Mutation series on a minibinder for a Shuttleworthia PF14367 domain protein

Target, the PF14367 domain protein: MDKQEIFLIDSNALITPFRFYYAFDLVPPYWKELKKHLDSGEVVILDAVKDEIEKGQDDLSKWLSSVSHLAIVPKITEQTVKEYQNVMQFVASSGYYTERALTTWAPENIADPWLIASAKANGYTLVTQEVRSRGLSKKTPNRSAKIPDVAEYLGVKAIDIFEMMRRLGIIIR

Starting minibinder: MVEEFKKKLEELKNRIDSGDVREMIIEIIELLPQLIIANPKSGEETDKLFEQFIALIEYLIRRR

Predicted structure:
């Protein structure tokens, strides 16, 4: 039996289309289609991302409040916390990153490492608009960790919203 | 570092059945990066402490 692919959406994969691609007053069908996939469980949102979006107190946060509570997945589970440690250990010890990269991800409410951890723990495909670095090198360690780079080393697939839309059949009419 | 993590973990163990421990869990999570910075290569003691923390999270989830 084929496993259904489940997409875990990063904050910028909601905010960027909200602000720049699919404003609610211009392209409401995008949000209706996305909500359908959230309500069905094909797309999920980490509780840390929901908390971040709710701080905006805007149309995006209102839309998010209409989504089924079953689409919101918790970061604090034994498997996700275990993978969170693996993410942070990789950033600290791989040699690809400076200490600044670790301290930037260190606050508990920074969603980026939790997104990778949750995707690893649960077998999700991460959806992010974040762009890969041009290459990782131990000779010139990066001051910033990027979700797609770290996800790749941990065996987590990361795609952008347009690839997600293709895979889900989200078509704006 | 290690000592503060141990202390917080013991506080969590002592209160895990008596109240809402959400803030204590968050405090321990925020110590993880500091523990990693101080001990960039994992040691037996830090691994055991982390395993105890995971076991406490599992315990809390199962009590639901």
């Amino acid at each position: 039996m084929d496993k259904q692919e489940i997409f875990l959406i990063d904050s910028n994969a909601l905010i960027t289309p909200f602000r720049f691609y699919y404003a609610f007053d211009l392209v409401p069908p995008y949000w209706k289609e996305l909500k359908k996939h959230l309500d069905s469980g094909e797309v999920v949102i980490l509780d840390a991302v929901k908390d971040e979006i709710e701080k905006g107190q805007d149309d995006l946060s209102k839309w998010l409040s209409s989504v089924s509570h079953l689409a919101i997945v918790p970061k604090i589970t034994e498997q996700t916390v275990k993978e969170y440690q693996n993410v942070m250990q990789f950033v600290a010890s791989s040699g690809y990153y400076t200490e600044r990269a670790l301290t930037t991800w260190a606050p508990e409410n920074i969603a980026d490492p939790w997104l990778i951890a949750s995707a690893k723990a649960n077998g999700y495909t991460l959806v992010t608009q974040e762009v890969r670095s041009r290459g990782l090198s131990k000779k010139t360690p990066n001051r910033s960790a990027k979700i797609p780079d770290v996800a790749e080393y941990l065996g987590v697939k990361a795609i952008d919203i347009f690839e997600m839309m293709r895979r889900l059949g989200i078509i704006i009419r | 570092m290690v000592e503060e993590f141990k202390k917080k973990l013991e506080e969590l163990k002592n209160r895990i059945d008596s109240g809402d421990v959400r803030e204590m869990i968050i405090e321990i999570i925020e110590l993880l990066p500091q523990l990693i910075i101080a001990n960039p290569k994992s040691g037996e003691e830090t691994d055991k402490l982390f395993e105890q923390f995971i076991a406490l999270i599992e315990y809390l989830i199962r009590r639901r």

The site is mostly helical. It offers nonpolar and aromatic surface at Ile76, Val81, Tyr84, Met88, Leu102 and Trp114, polar groups at Gln85 and Gln89, and acids at Glu78 and Glu108. The binder meets it with helix 2, helix 3 and the loop between them. Below, residues numbered up to 64 are the binder's, and higher numbers are the target's. All structures and binding effects are model predictions, and experiments might show something different.

1. Ile29Trp/Glu30Ala/Glu58Arg/Ile61Thr gives a large predicted loss against the starting design. Two acids that sat near target glutamates are gone, but the binder settles differently: Arg58 pairs with Glu108, far from its former neighbor Glu78, and position 61 leaves Thr77 for Thr103 and Pro107. The bulky Trp29 may help force this shift.

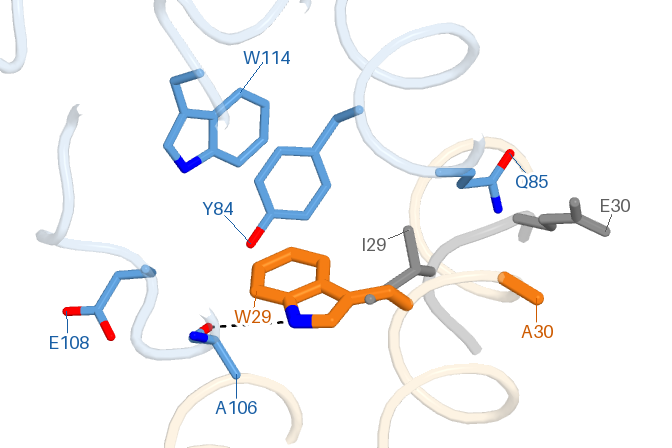
Ile29Trp and Glu30Ala near Tyr84, Gln85 and Glu108, with the old binder laid onto the new pose, old side chains gray, new ones orange and target residues blue. Each close-up shows one of several predicted models, with close polar atoms joined by dashes; the description keeps to bonds found in a majority of the models.

2. Glu30Met/Leu32Ile/Ile36Met is strongly disfavored by the calculation, which finds no reliable placement. Leu32 lay against Tyr84, and Ile36 against Met88 and Gln89. The replacements are nonpolar too, so side-chain shape may matter here.

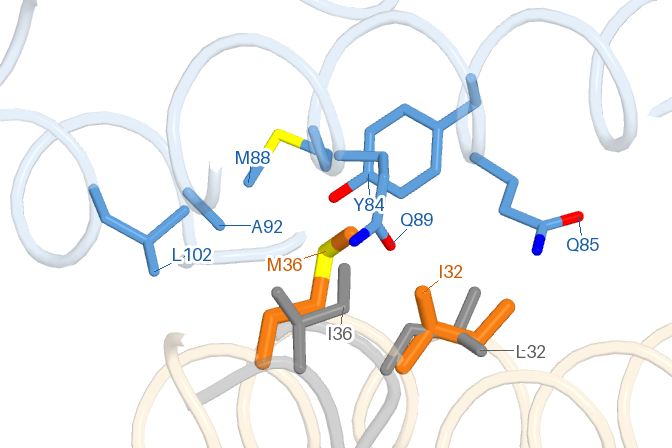
Ile36Met and Leu32Ile with target Tyr84, Met88 and Gln89.

3. Glu10Gln/Pro33Asn/Ile54Leu is expected to be a much stronger binder and becomes the best design so far. Pro33 only rested on Met88 and Ala106, whereas Asn33 hydrogen-bonds to Tyr84 and the Ala106 backbone. Removing a proline may also steady helix 2. Leu54 makes less contact than Ile54 did and Gln10 stays off the interface, so Asn33 is the likeliest contributor, though it is not tested alone.

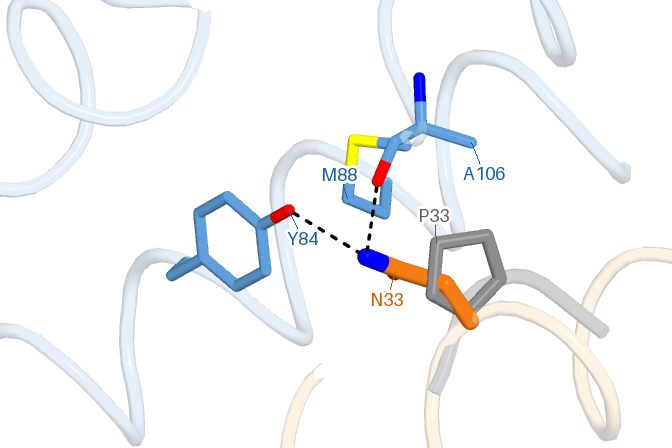
Pro33Asn with target Tyr84, Met88 and Ala106.

4. With Ile25Met/Ile26Tyr/Ile36Trp, predicted affinity is far lower, and the binding mode becomes uncertain. The three isoleucines covered Ile76, Glu108 and the Met88/Leu102 patch, respectively. Tryptophan may be too large for that patch.

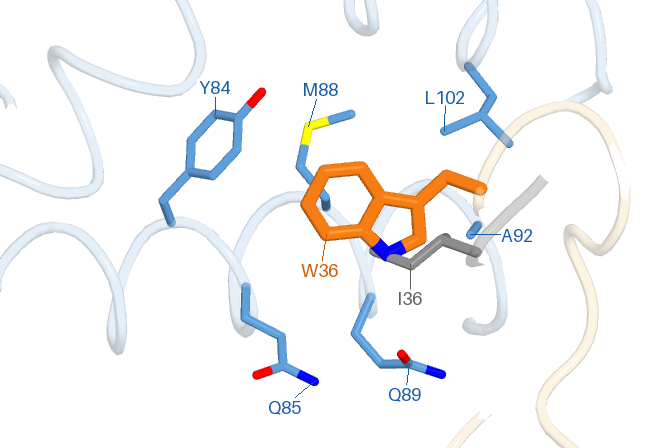
Ile36Trp with target Met88, Gln89 and Leu102.

5. Ile29Met/Asn33Val is markedly inferior by the score and yields no dependable complex. Valine cannot make the side-chain hydrogen bonds of Asn33, and flexible methionine may fit less snugly than Ile29 among Tyr84, Glu108 and Trp114.

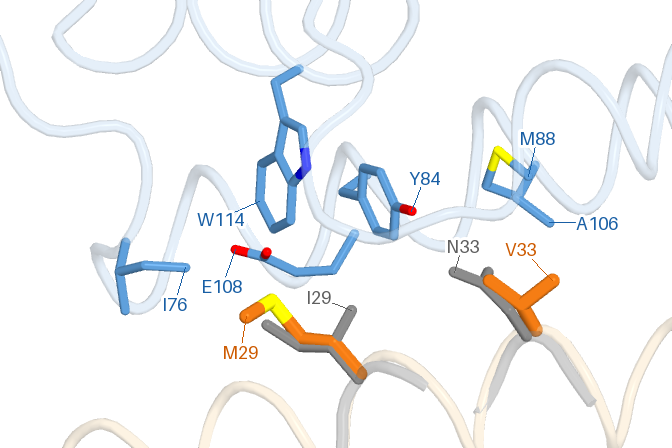
Ile29Met and Asn33Val near Tyr84, Ala106 and Trp114, with the variant laid onto the earlier design's pose.

6. Asn33Asp/Pro40Lys/Phe50Ile/Leu54Lys brings a large predicted loss. The binder docks another way, with Asp33 bonding to Gln85 instead of Tyr84 and Ala106, and Lys54 forming a salt bridge with Glu108. Lys40 ends up far from Ala92, and Ile50 has no steady partner. The new charge pair apparently cannot replace the original fit.

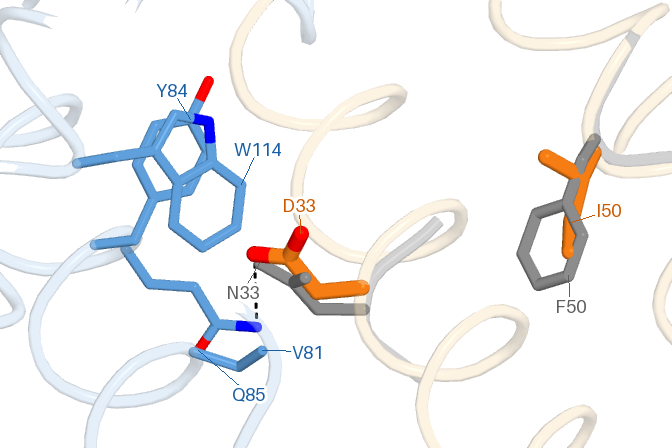
Asn33Asp and Phe50Ile near Val81, Tyr84 and Gln85, with the old binder laid onto the new pose.

7. The calculation heavily disfavors Ile29Met/Leu54Val/Glu58His and cannot place it with confidence. Histidine removes the acid beside Glu78, but also gives up the salt bridge from Glu58 to Lys82. Leu54 made only light contact. Met29, shared with step 5, is a plausible cause.

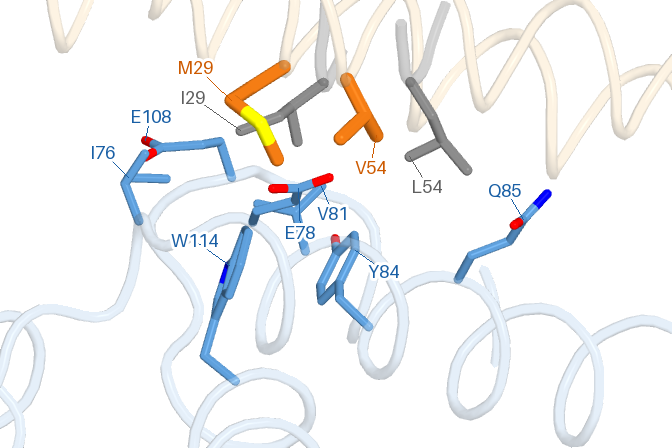
Ile29Met and Leu54Val with target Val81, Tyr84 and Trp114.

8. Ile29Leu/Asn33Asp/Ile57Lys is expected to be a far weaker binder, with no well-defined pose. Aspartate lacks the amide hydrogens that asparagine can offer a backbone carbonyl. Lysine puts a charge where Ile57 covered Val81, and leucine changes the branching beside Trp114. Any of these could be responsible.

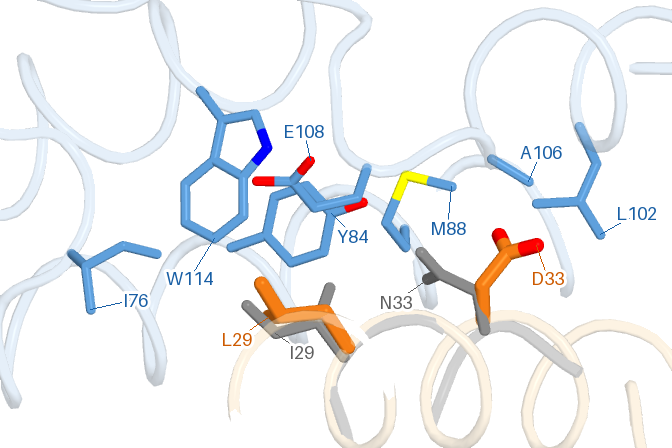
Ile29Leu and Asn33Asp near Tyr84, Ala106 and Trp114, with the variant laid onto the earlier design's pose.

9. Glu4Lys/Val21Thr/Glu30Gln/Leu54Gln leaves predicted affinity about the same and is not kept. Positions 4 and 21 lie outside the interface. Neutral Gln30 sits more closely against Glu108, while Gln54 loses the light contacts with Val81 and Gln85. These effects may be small, or they may cancel.

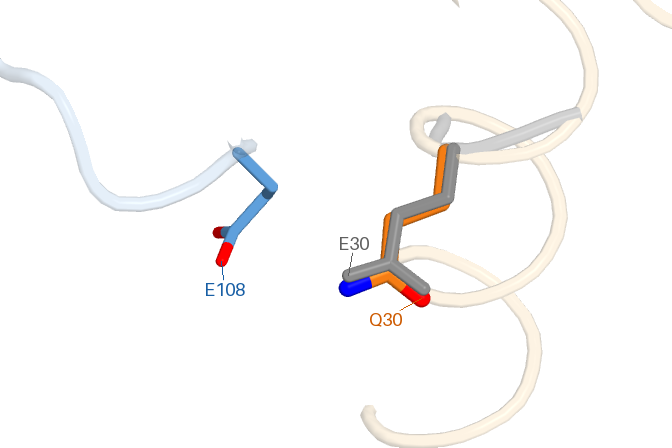
Glu30Gln with target Glu108.

10. Leu32Gln/Lys41Gln/Ser42Pro/Glu58Gln produces a predicted gain, and all four mutations carry forward. Gln32 hydrogen-bonds to Gln85, which leucine merely leaned on. Gln58 gives up the Lys82 salt bridge but removes the like-charge pairing with Glu78 and bonds to its backbone. Gln41 and Pro42 only graze the target around Ser93, so the two new hydrogen bonds seem the better explanation.

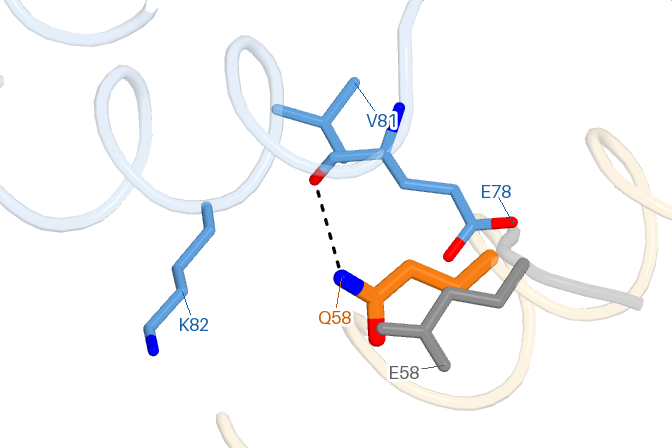
Glu58Gln with target Glu78, Val81 and Lys82.

11. Ile37Asn/Leu54Glu/Ile61Met/Arg64Tyr is far inferior by the score. Asn37 largely lets go of Leu102 and Thr103, Glu54 leaves Val81 and Lys82, and Met61 no longer reaches Val81. Tyr64 touches Ile76 but lacks the arginine's hydrogen bond to its backbone. Thinner packing along both helices probably accounts for the result.

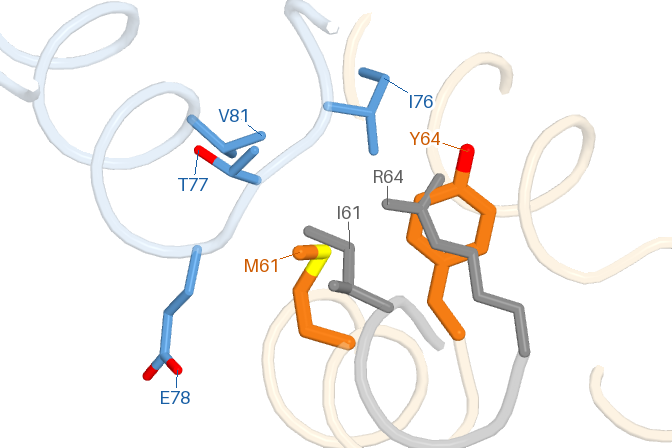
Ile61Met and Arg64Tyr with target Ile76, Thr77, Glu78 and Val81.

12. For Glu44Asp/Asp47Gln/Tyr59Phe, the calculation shows no real preference, and the best design so far stands. None of these helix 3 positions had a steady target contact, and afterward Gln47 only brushes Gln89.

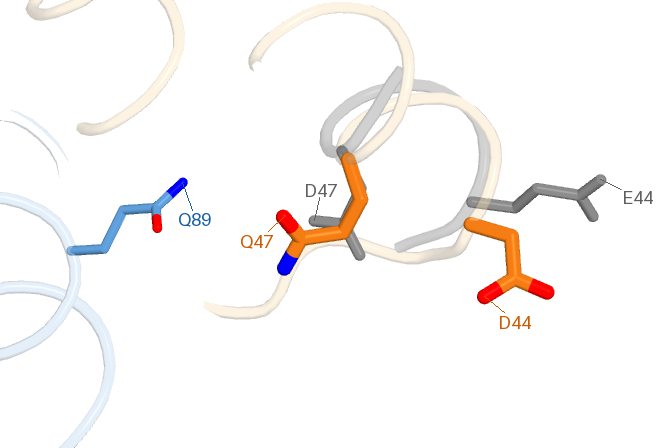
Asp47Gln and Glu44Asp with target Gln89.

13. Predicted affinity is higher with Ile26Val/Phe50Leu, which becomes the best design so far. The smaller Val26 still meets Glu108. Leu50 retains the contact and main-chain hydrogen bond with Gln85 and now also lies against Gln89, suggesting that it fits between these glutamines better than a rigid ring.

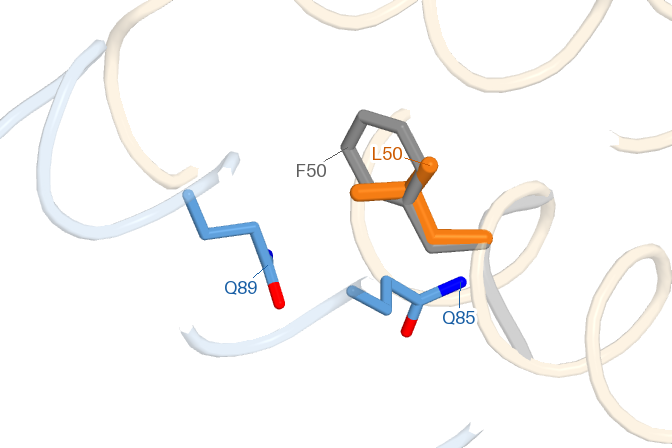
Phe50Leu with target Gln85 and Gln89.

14. A large predicted loss follows Ile29Tyr/Pro42Tyr/Leu50Met, along with an unresolved binding mode. Tyrosine may crowd the space that Ile29 fills beside Tyr84 and Trp114. The variant also replaces the leucine on Gln85 and Gln89 and the loop proline near Ser93, so the cause is ambiguous.

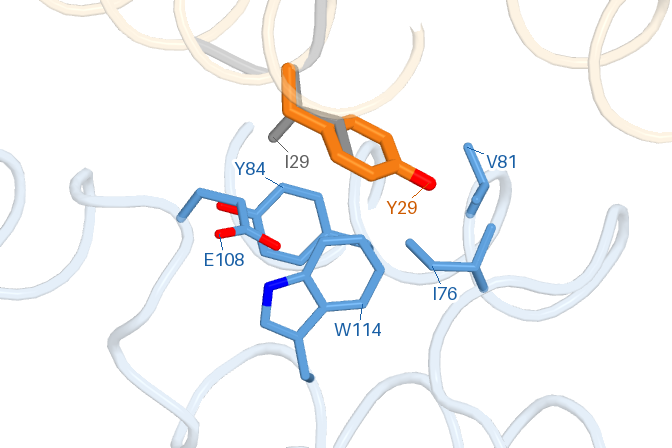
Ile29Tyr with target Tyr84, Glu108 and Trp114.

15. Ile25Leu/Asn33Gln/Leu50Phe/Arg64Ala is expected to be a much weaker binder. Leu25 still covers Ile76, and Gln33 keeps both hydrogen bonds, but Ile29 loses Tyr84 and Ile36 loses Leu102, perhaps because the longer amide displaces helix 2. Phe50 only skims Gln85 and Gln89, and Ala64 cannot bond to Ile76 as arginine did.

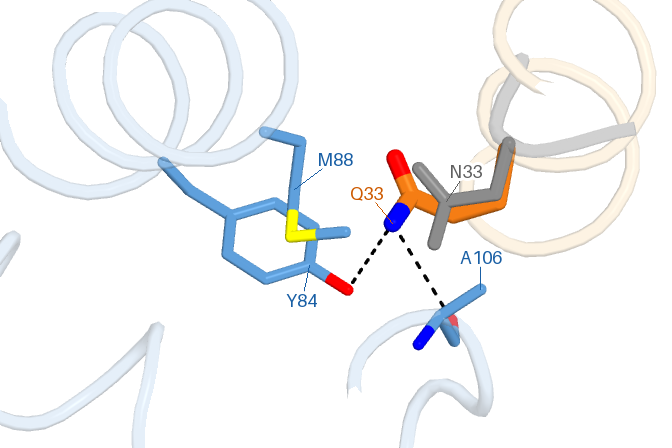
Asn33Gln with target Tyr84, Met88 and Ala106.

16. Val26Tyr/Asn33Trp/Arg64Trp is disfavored by the calculation. Trp33 preserves the bonds to Tyr84 and Ala106 and spreads over Met88, Leu102 and Trp105, while Tyr26 extends to Lys75 and Ile76. However, Ile29 and Glu30 lose Glu108, Ile36 loses Leu102, and Trp64 drops the backbone bond to Ile76. The large rings seem to gain contact at their neighbors' expense.

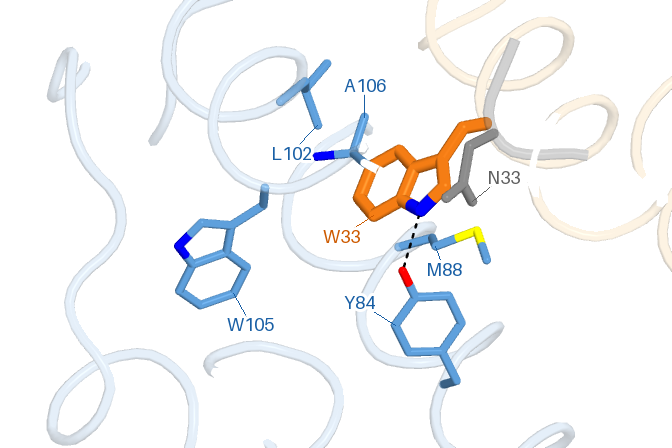
Asn33Trp with target Tyr84, Met88, Leu102, Trp105 and Ala106.

17. Under Pro40Ser/Ile61Arg, predicted affinity is much lower. The binder repositions, Ser40 loses Ala92, and Arg61 lands on Thr103. Ile61 had nestled among Ile76, Thr77, Glu78 and Val81, a spot that probably suits a compact nonpolar group more than a long cation, despite the nearby acid.

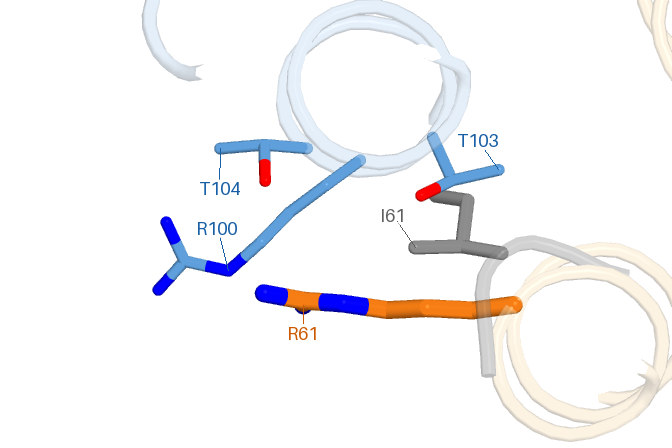
Ile61Arg near Arg100, Thr103 and Thr104, with the old binder laid onto the new pose.

18. Gln41Asn/Leu56His is about level by the score and is not adopted. Asn41 remains at the fringe near Ser93, and position 56 has no steady contact either way, which fits the lack of effect.

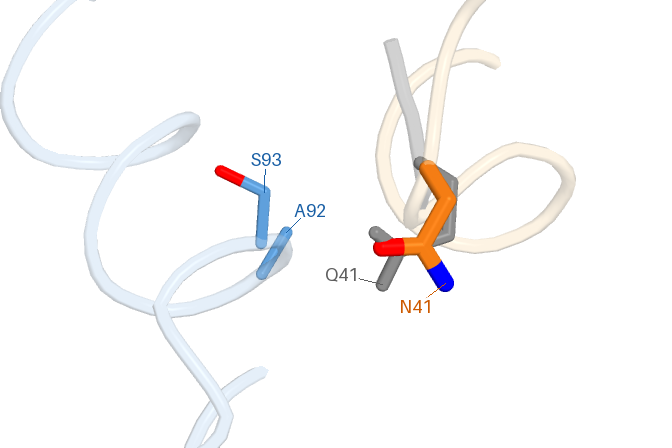
Gln41Asn with target Ala92 and Ser93.

19. Ile25Trp/Gln32Leu/Leu50Arg/Arg62His ends in a large predicted loss. Trp25 reaches more of the target, but Leu32 forfeits the hydrogen bond to Gln85, Arg50 trades its packing for a bond to Gln89, and His62 reduces a salt bridge with Glu78 to a hydrogen bond. Leu54 and Gln58 also lose interactions, suggesting that helix 3 is less well seated.

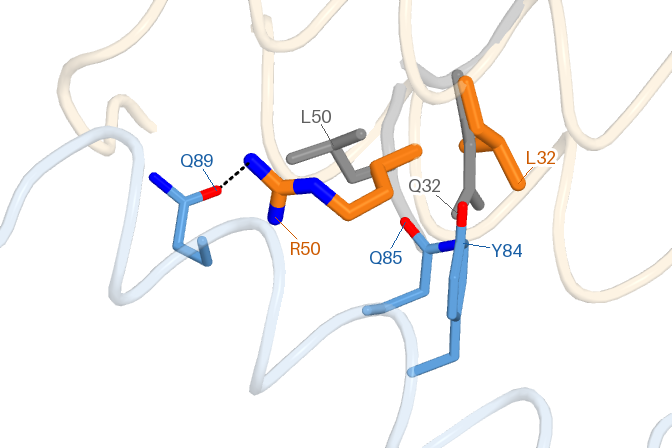
Leu50Arg and Gln32Leu with target Tyr84, Gln85 and Gln89.

The best design overall comes from step 13 and combines the mutations of steps 3, 10 and 13. It is expected to be a much stronger binder than the start, and its interface is modelled with confidence.

Final sequence: MVEEFKKKLQELKNRIDSGDVREMIVEIIELQNQLIIANPQPGEETDKLLEQFLALIQYLIRRR

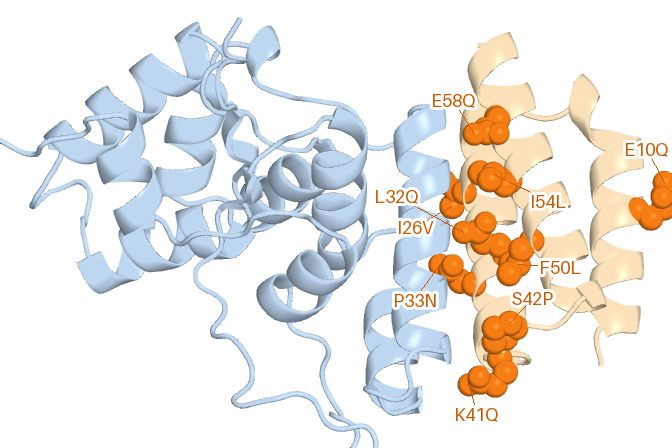
The final complex, with the target pale blue, the binder pale orange and side chains that differ from the start as orange spheres.

For this target, the predictions favor compact nonpolar side chains interspersed with neutral amides, although mutations always came in groups and individual roles are inferred. On helix 2, they favor Ile29 against Tyr84 and Trp114, Ile36 and Ile37 over Met88 and Leu102, Asn33 bridging Tyr84 and the Ala106 backbone, and Gln32 bonding to Gln85. On helix 3, they favor Leu50 on Gln85 and Gln89, Ile57 and Ile61 around Val81, and Gln58 and Arg62 beside Glu78, with Arg64 reaching the Ile76 backbone just beyond.

Conservative changes at the fringe, and most changes away from the interface that were tried, leave room for variation. The predictions argue against bulky aromatics on the contact face of helix 2 and against new charges at packing positions. Every variant that replaces Ile29, Ile36, Ile61 or the introduced Asn33 shows a predicted loss, even when it gains contacts elsewhere.